The target was DNA repair protein RadC from Bacillota, possibly just one domain of it.

Target sequence: MNQTVASPRELFLEALRCEAVSVLMIHNHPSGDPTPSRQDILTTKRMKEAGEFLGIPLCDHIIIGDQTYLSFREEHMM

Starting minibinder: MSALERILQRVLDRKMPDYTPEQRRAIARQLAAAMRGEPVEPVDFSAGILRIPGGVLPVIPRRPRRRAR

Predicted structure:
Amino acid sequence: MNQTVASPRELFLEALRCEAVSVLMIHNHPSGDPTPSRQDILTTKRMKEAGEFLGIPLCDHIIIGDQTYLSFREEHMM
Amino acid sequence: MSALERILQRVLDRKMPDYTPEQRRAIARQLAAAMRGEPVEPVDFSAGILRIPGGVLPVIPRRPRRRAR
């Protein structure tokens, strides 16, 4: 299992406990390449949809590579 | 500050402008520790203790606005 992906249930339980207004996802690719995998894309879509339903939107998803990052929002992938 | 902390700081500066620079630095340190598999200390924001699960960060509500400041 990818150590950098939390389930929607775990993420939003914590968001609700903190009374968060939105959620920012950040994880790293140890390879150094921040290019999203297919699973990263599917997970982002699922988390975005769950956040919309719960009123705690996913504001961005950031993938950290070697001295660089990719933002789903900045790249228009969400 | 490590290279990982530096890039996380840069991201947080862009994505979480409502926190102070000190708060963003604390979050960046916790995220970096989590990404390295190190123990993560809770970050205390006004209403409680925040744990940062698996590289996911709940955006914490801004403190209530003060009157017309």
């Amino acid at each position: 299992m990818n150590q950098t992906v939390a389930s929607p249930r775990e993420l939003f339980l914590e968001a609700l406990r903190c009374e968060a207004v939105s959620v920012l996802m950040i994880h790293n690719h140890p390879s150094g390449d921040p290019t999203p995998s297919r699973q990263d894309i599917l997970t982002t879509k699922r988390m975005k949809e769950a956040g919309e339903f719960l009123g705690i939107p996913l504001c961005d998803h950031i993938i950290i590579g070697d001295q660089t990052y990719l933002s789903f929002r900045e790249e228009h992938m969400m | 500050m490590s290279a990982l902390e530096r890039i996380l700081q840069r991201v947080l500066d862009r994505k979480m402008p409502d926190y102070t620079p000190e708060q963003r630095r604390a979050i960046a340190r916790q995220l970096a520790a989590a990404m390295r598999g190190e123990p993560v200390e809770p970050v205390d924001f006004s209403a409680g203790i925040l744990r940062i699960p698996g590289g996911v960060l709940p955006v914490i509500p801004r403190r209530p606005r003060r009157r017309a400041r």

Every structure and binding outcome below was predicted by computation, and none was measured.

## Round 1: V59L

With V59L, in the binder's second strand, the predicted association with the target seemed to hold. Valine had rested against target S22, V23 and L24, whereas leucine reached only V23. Both formed backbone hydrogen bonds with target V21 and S22, which may have mattered more than the side chain. The starting design remained the template, the best design so far and the base for the next edit.

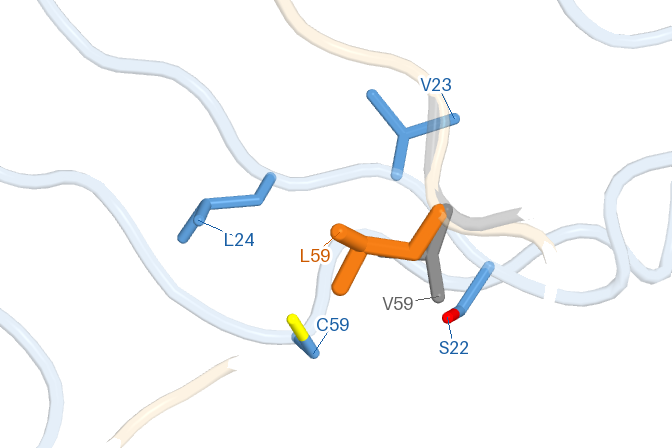
V59L beside target S22, V23, L24 and C59, with the old side chain gray, the new one orange and target residues blue. Each close-up shows one of several predicted models, with close polar atoms joined by dashes; some don't hold up in repeat predictions, and the text doesn't count them.

## Round 2: K15E

With K15E, in the binder's first helix, predicted affinity fell. Lysine had formed salt bridges with target D60 and E74, hydrogen-bonded to S71 and leaned on I62. In a shifted pose, glutamate found a salt bridge with target R73 but sat close to the like-charged D60. This acidic patch probably preferred a positive partner, and the edit was dropped.

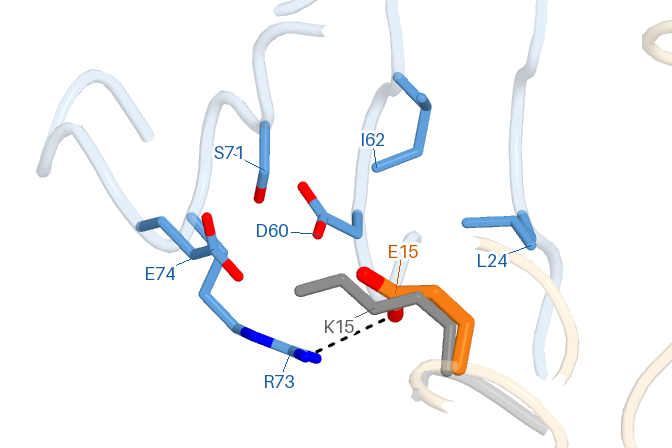
K15E with target L24, D60, I62, S71, R73 and E74.

## Round 3: I7Y and L50V

Following I7Y in the first helix and L50V in the first strand, the target was predicted to be bound far worse than by the template. Binder I7 had nestled against target Q67, T68 and Y69, while L50 had only grazed C18. The variant could not be placed with confidence, so its contacts offered no explanation and neither edit could be singled out. Both were discarded.

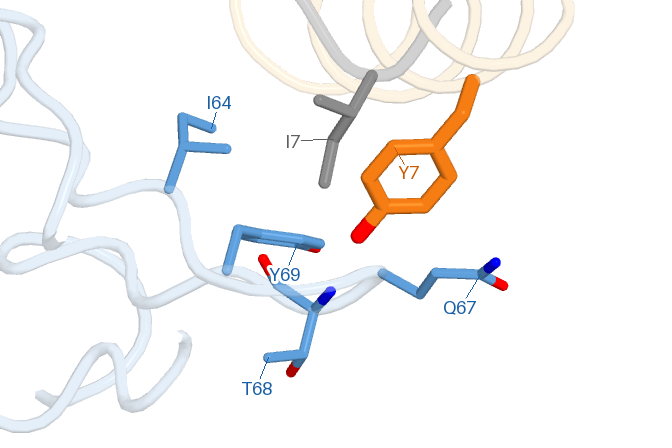
I7Y with target I64, Q67, T68 and Y69.

## Round 4: R14K

Taken on its own, R14K in the first helix appeared binding-neutral in the prediction. Lysine preserved arginine's salt bridge with target E74 but lost its hydrogen bond to Y69, suggesting that charge was the more useful feature. The template kept arginine.

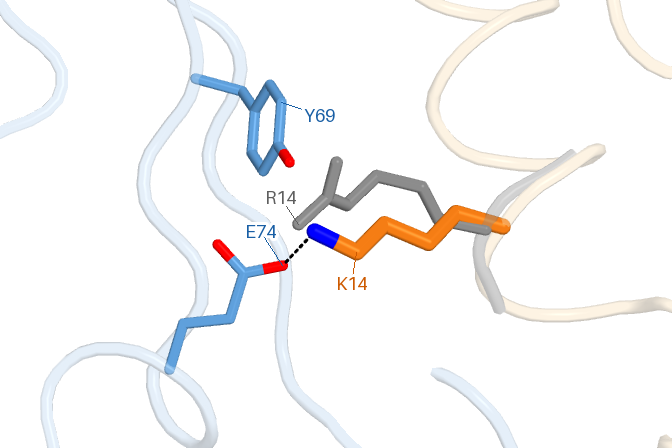
R14K with target Y69 and E74.

## Round 5: L8F

Grafting L8F onto the template's first helix greatly loosened its predicted grip. Leucine had made a hydrophobic contact with target I64, and with phenylalanine no reliable pose emerged. A rigid ring may have been too bulky here, although there was no trustworthy structure to confirm that. Leucine stayed.

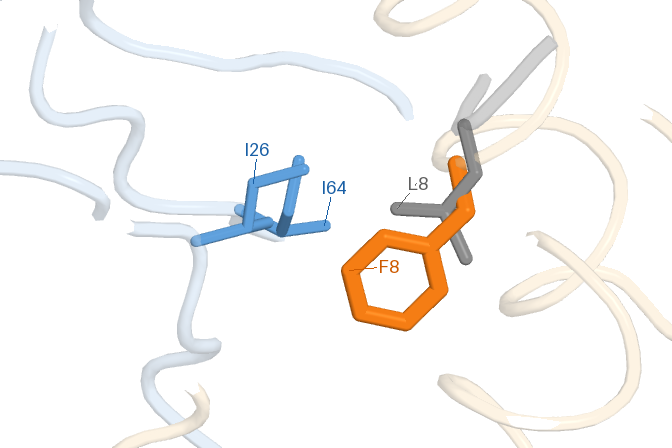
L8F with target I26 and I64.

## Round 6: V56P

What V56P in the second strand did, basically, was leave predicted binding as it was. Valine had touched target L11, while proline merely brushed H27. The pose moved and binder L50 came against target E14, perhaps compensating for the loss. The edit was not kept.

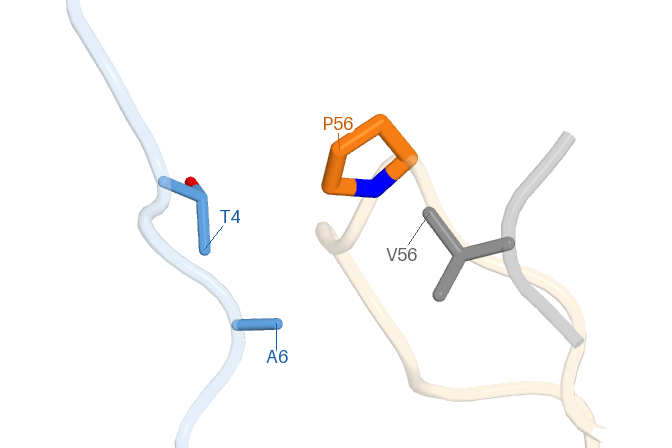
V56P near target T4 and A6, with the old binder laid onto the new pose.

## Round 7: L12Y and L57M

With L12Y in the first helix and L57M in the second strand, the modelled association seemed to deteriorate. Tyrosine settled against target L24 and I26, which leucine had hardly reached, and the shifted pose also brought binder L8 and L31 onto I26. Methionine met target L11 and M25, but position 57 lost its backbone hydrogen bond with L24. Weaker strand pairing may have outweighed the added packing, though the edits were not tested separately. Neither was kept.

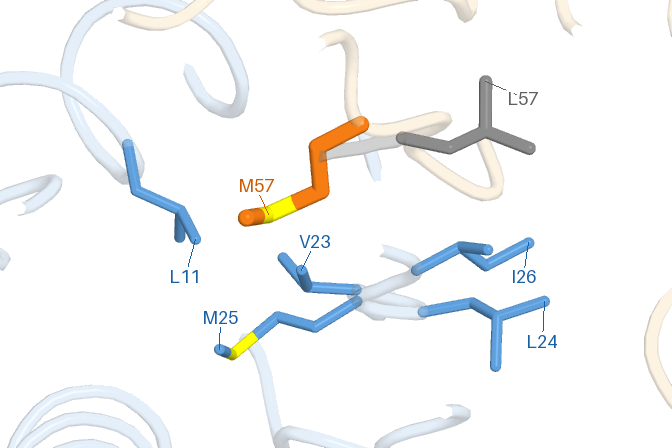
L57M with target L11, V23, L24, M25 and I26.

## Round 8: L4I and K15N

With L4I and K15N, both in the first helix, predicted affinity fell. The pose changed, position 4 made fuller contact with target I64, and binder L8 reached I26. Asparagine lay against target L24 and C59, without lysine's bonds to D60, E74 and S71. As in round 2, losing the positive charge was a plausible cause, although L4I could not be excluded. The template was unchanged.

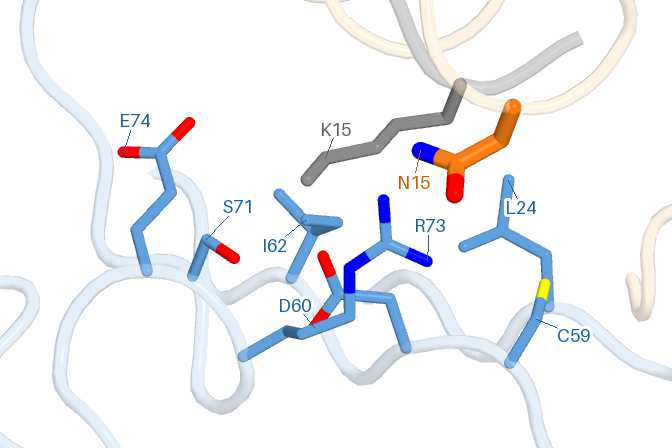
K15N with target L24, C59, D60, I62, S71, R73 and E74.

## Round 9: R51I

Following R51I, in the first strand, the target was expected to be bound about as well as by the template. Arginine had only skimmed target E14, and isoleucine found no lasting contact in the shifted pose. There was apparently little to lose here, and arginine stayed.

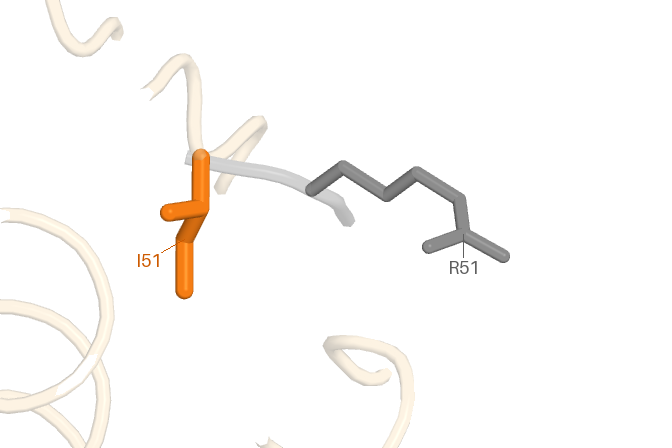
R51I, with the old binder laid onto the new pose and no target residue close enough to draw.

## Round 10: I7F and G55N

Taken together, I7F in the first helix and G55N in the second strand appeared neutral for predicted binding. Phenylalanine retained target Q67, T68 and Y69 and added I64, while asparagine lost glycine's backbone hydrogen bond with I26. As the pose shifted, binder M35 traded target H27 for I64. Gains and losses may have cancelled, and neither edit was carried forward.

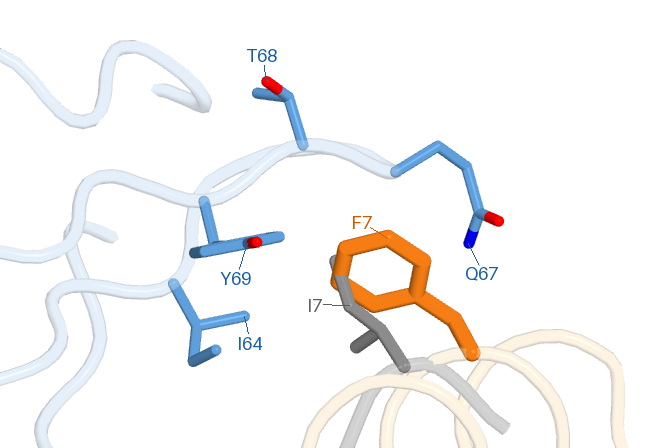
I7F with target I64, Q67, T68 and Y69.

## Round 11: P58L and I60L

Grafting P58L and I60L onto the template's second strand greatly improved its predicted grip. Proline had made only glancing contacts with target A15, A20, S22 and V23, whereas L58 lay against L24 and formed a backbone hydrogen bond with it. Position 60 exchanged contact with target C18 for backbone hydrogen bonds with V21 and S22.

Those backbone partners had previously belonged to binder positions 57 and 59, so the strand had apparently slid by one residue. Proline has no backbone NH to donate, and replacing it may have allowed this pairing, but neither edit was tested alone. Binder L4, L8 and L50 also gained contacts with target I64, I26 and L11, respectively, while binder M16 left L24. This design became the template.

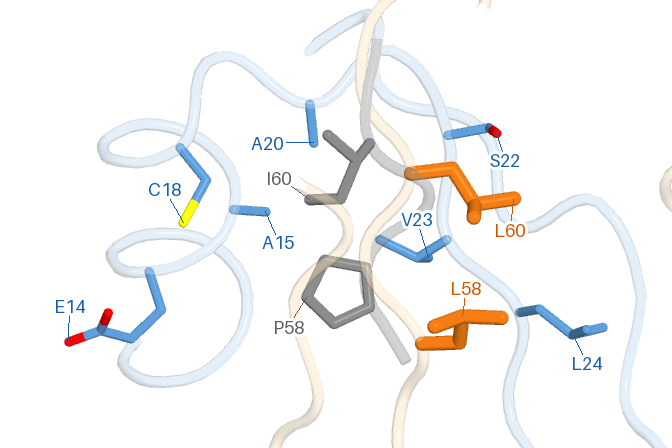
P58L and I60L with target E14, A15, C18, A20, S22, V23 and L24.

## Round 12: V40I

What V40I, in a binder loop, did was leave predicted binding essentially as it was. Valine had no steady partner, while isoleucine made a hydrogen bond involving the backbone with target N2. Binder R51 also bonded to the backbone of N2, but binder I52 lost target H27. The exchange brought no evident benefit and was not kept.

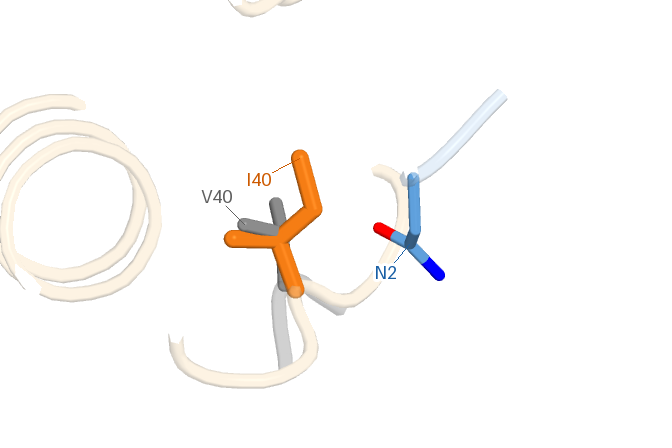
V40I with target N2.

## Round 13: G54Q and G55M

With G54Q and G55M, where a loop entered the second strand, the predicted association seemed to weaken. G54 had formed a backbone hydrogen bond with target N28, while glutamine only brushed T4, V5 and H27. Methionine lay against target M25 and H27, where G55 had scarcely touched I26 and H27. Binder L31 gained target I26, but binder L4, L50 and I52 lost I64, L11 and M25, respectively. The turn may have needed glycine's flexibility at one or both positions, and both edits were dropped.

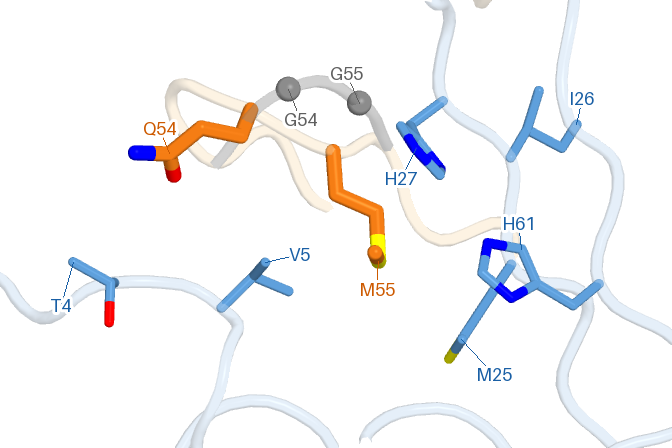
G54Q and G55M with target T4, V5, M25, I26, H27 and H61.

## Round 14: V59L

With V59L, now made on the round 11 template, predicted affinity rose. Valine had contacted only target A15, while the longer leucine spanned E14, A15 and C18 on a target helix. Binder R10 and R51 also gained hydrogen bonds to the backbones of target Q67 and N2, respectively. The same edit had been neutral in round 1, but the strand's shift had apparently turned this side chain toward a surface where extra reach helped. This design became the template.

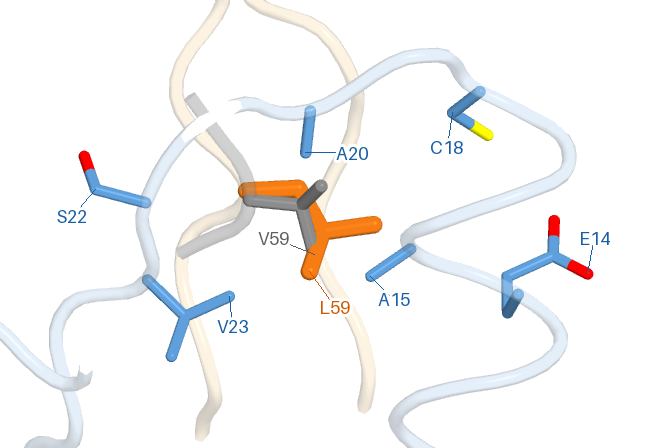
V59L with target E14, A15, C18, A20, S22 and V23.

## Round 15: R25A

Following R25A, in the second helix, predicted binding matched the template's. Neither arginine nor alanine kept any steady contact with the target, which probably explained the indifference. The edit was not adopted.

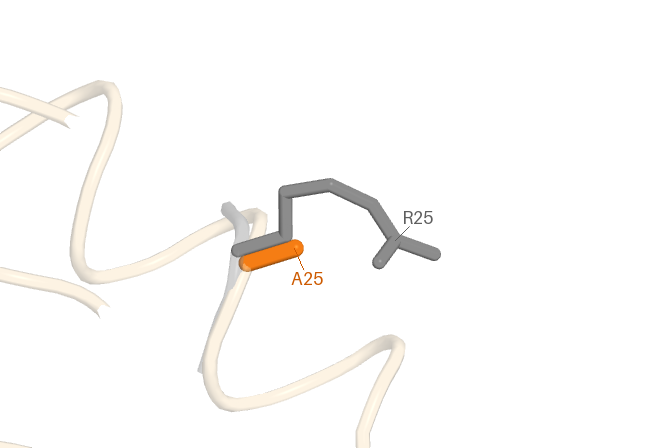
R25A, with no target residue close enough to draw.

## Round 16: I7T

Taken on its own, I7T in the first helix appeared binding-neutral in the model. The smaller, polar threonine retained target I64, T68 and Y69 but lost Q67. Binder R51 also lost its hydrogen bond to the backbone of target N2, and binder I52 left H27. These contacts seemed dispensable, and the template kept isoleucine.

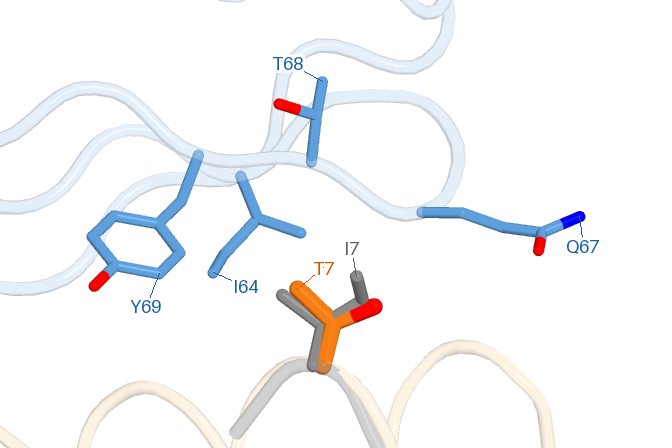
I7T with target I64, Q67, T68 and Y69.

## What the target favored

The best design came from round 14 and carried P58L, V59L and I60L. It had a confidently modelled interface and was predicted to bind far better than the start.

Final sequence: MSALERILQRVLDRKMPDYTPEQRRAIARQLAAAMRGEPVEPVDFSAGILRIPGGVLLLLPRRPRRRAR

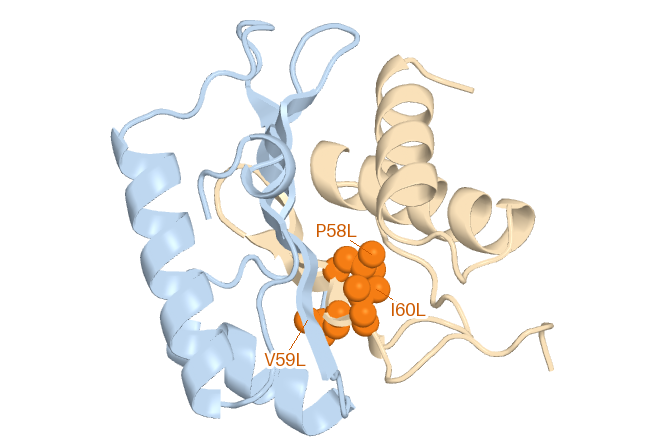
The whole final complex, with the target pale blue, the binder pale orange and side chains that differ from the start shown as orange spheres.

The predictions favored a binder strand paired along the target's strand, with binder G54 bonded to target N28, V56 to I26, L58 to L24, and L60 to V21 and S22. Hydrophobic side chains supported this pairing: binder I52 and L57 covered target L11 and M25, and L59 reached E14, A15 and C18.

On the first helix, they favored aliphatic residues, with binder L4 and L8 against target I64 and V11 against I62 and Y69. Position 7 was more forgiving, accepting threonine and, alongside G55N, phenylalanine. The acidic patch favored positive charge: lysine at binder position 15 for target D60 and E74, and arginine or lysine at 14 for E74.

The predictions argued against phenylalanine at binder position 8, removing the positive charge at 15, and replacing both glycines at 54 and 55. They also disfavored I7Y with L50V and L12Y with L57M, though only as pairs. Added side-chain contacts did not reliably help, and the largest predicted gain came with a new backbone pairing, after which a previously neutral edit became useful.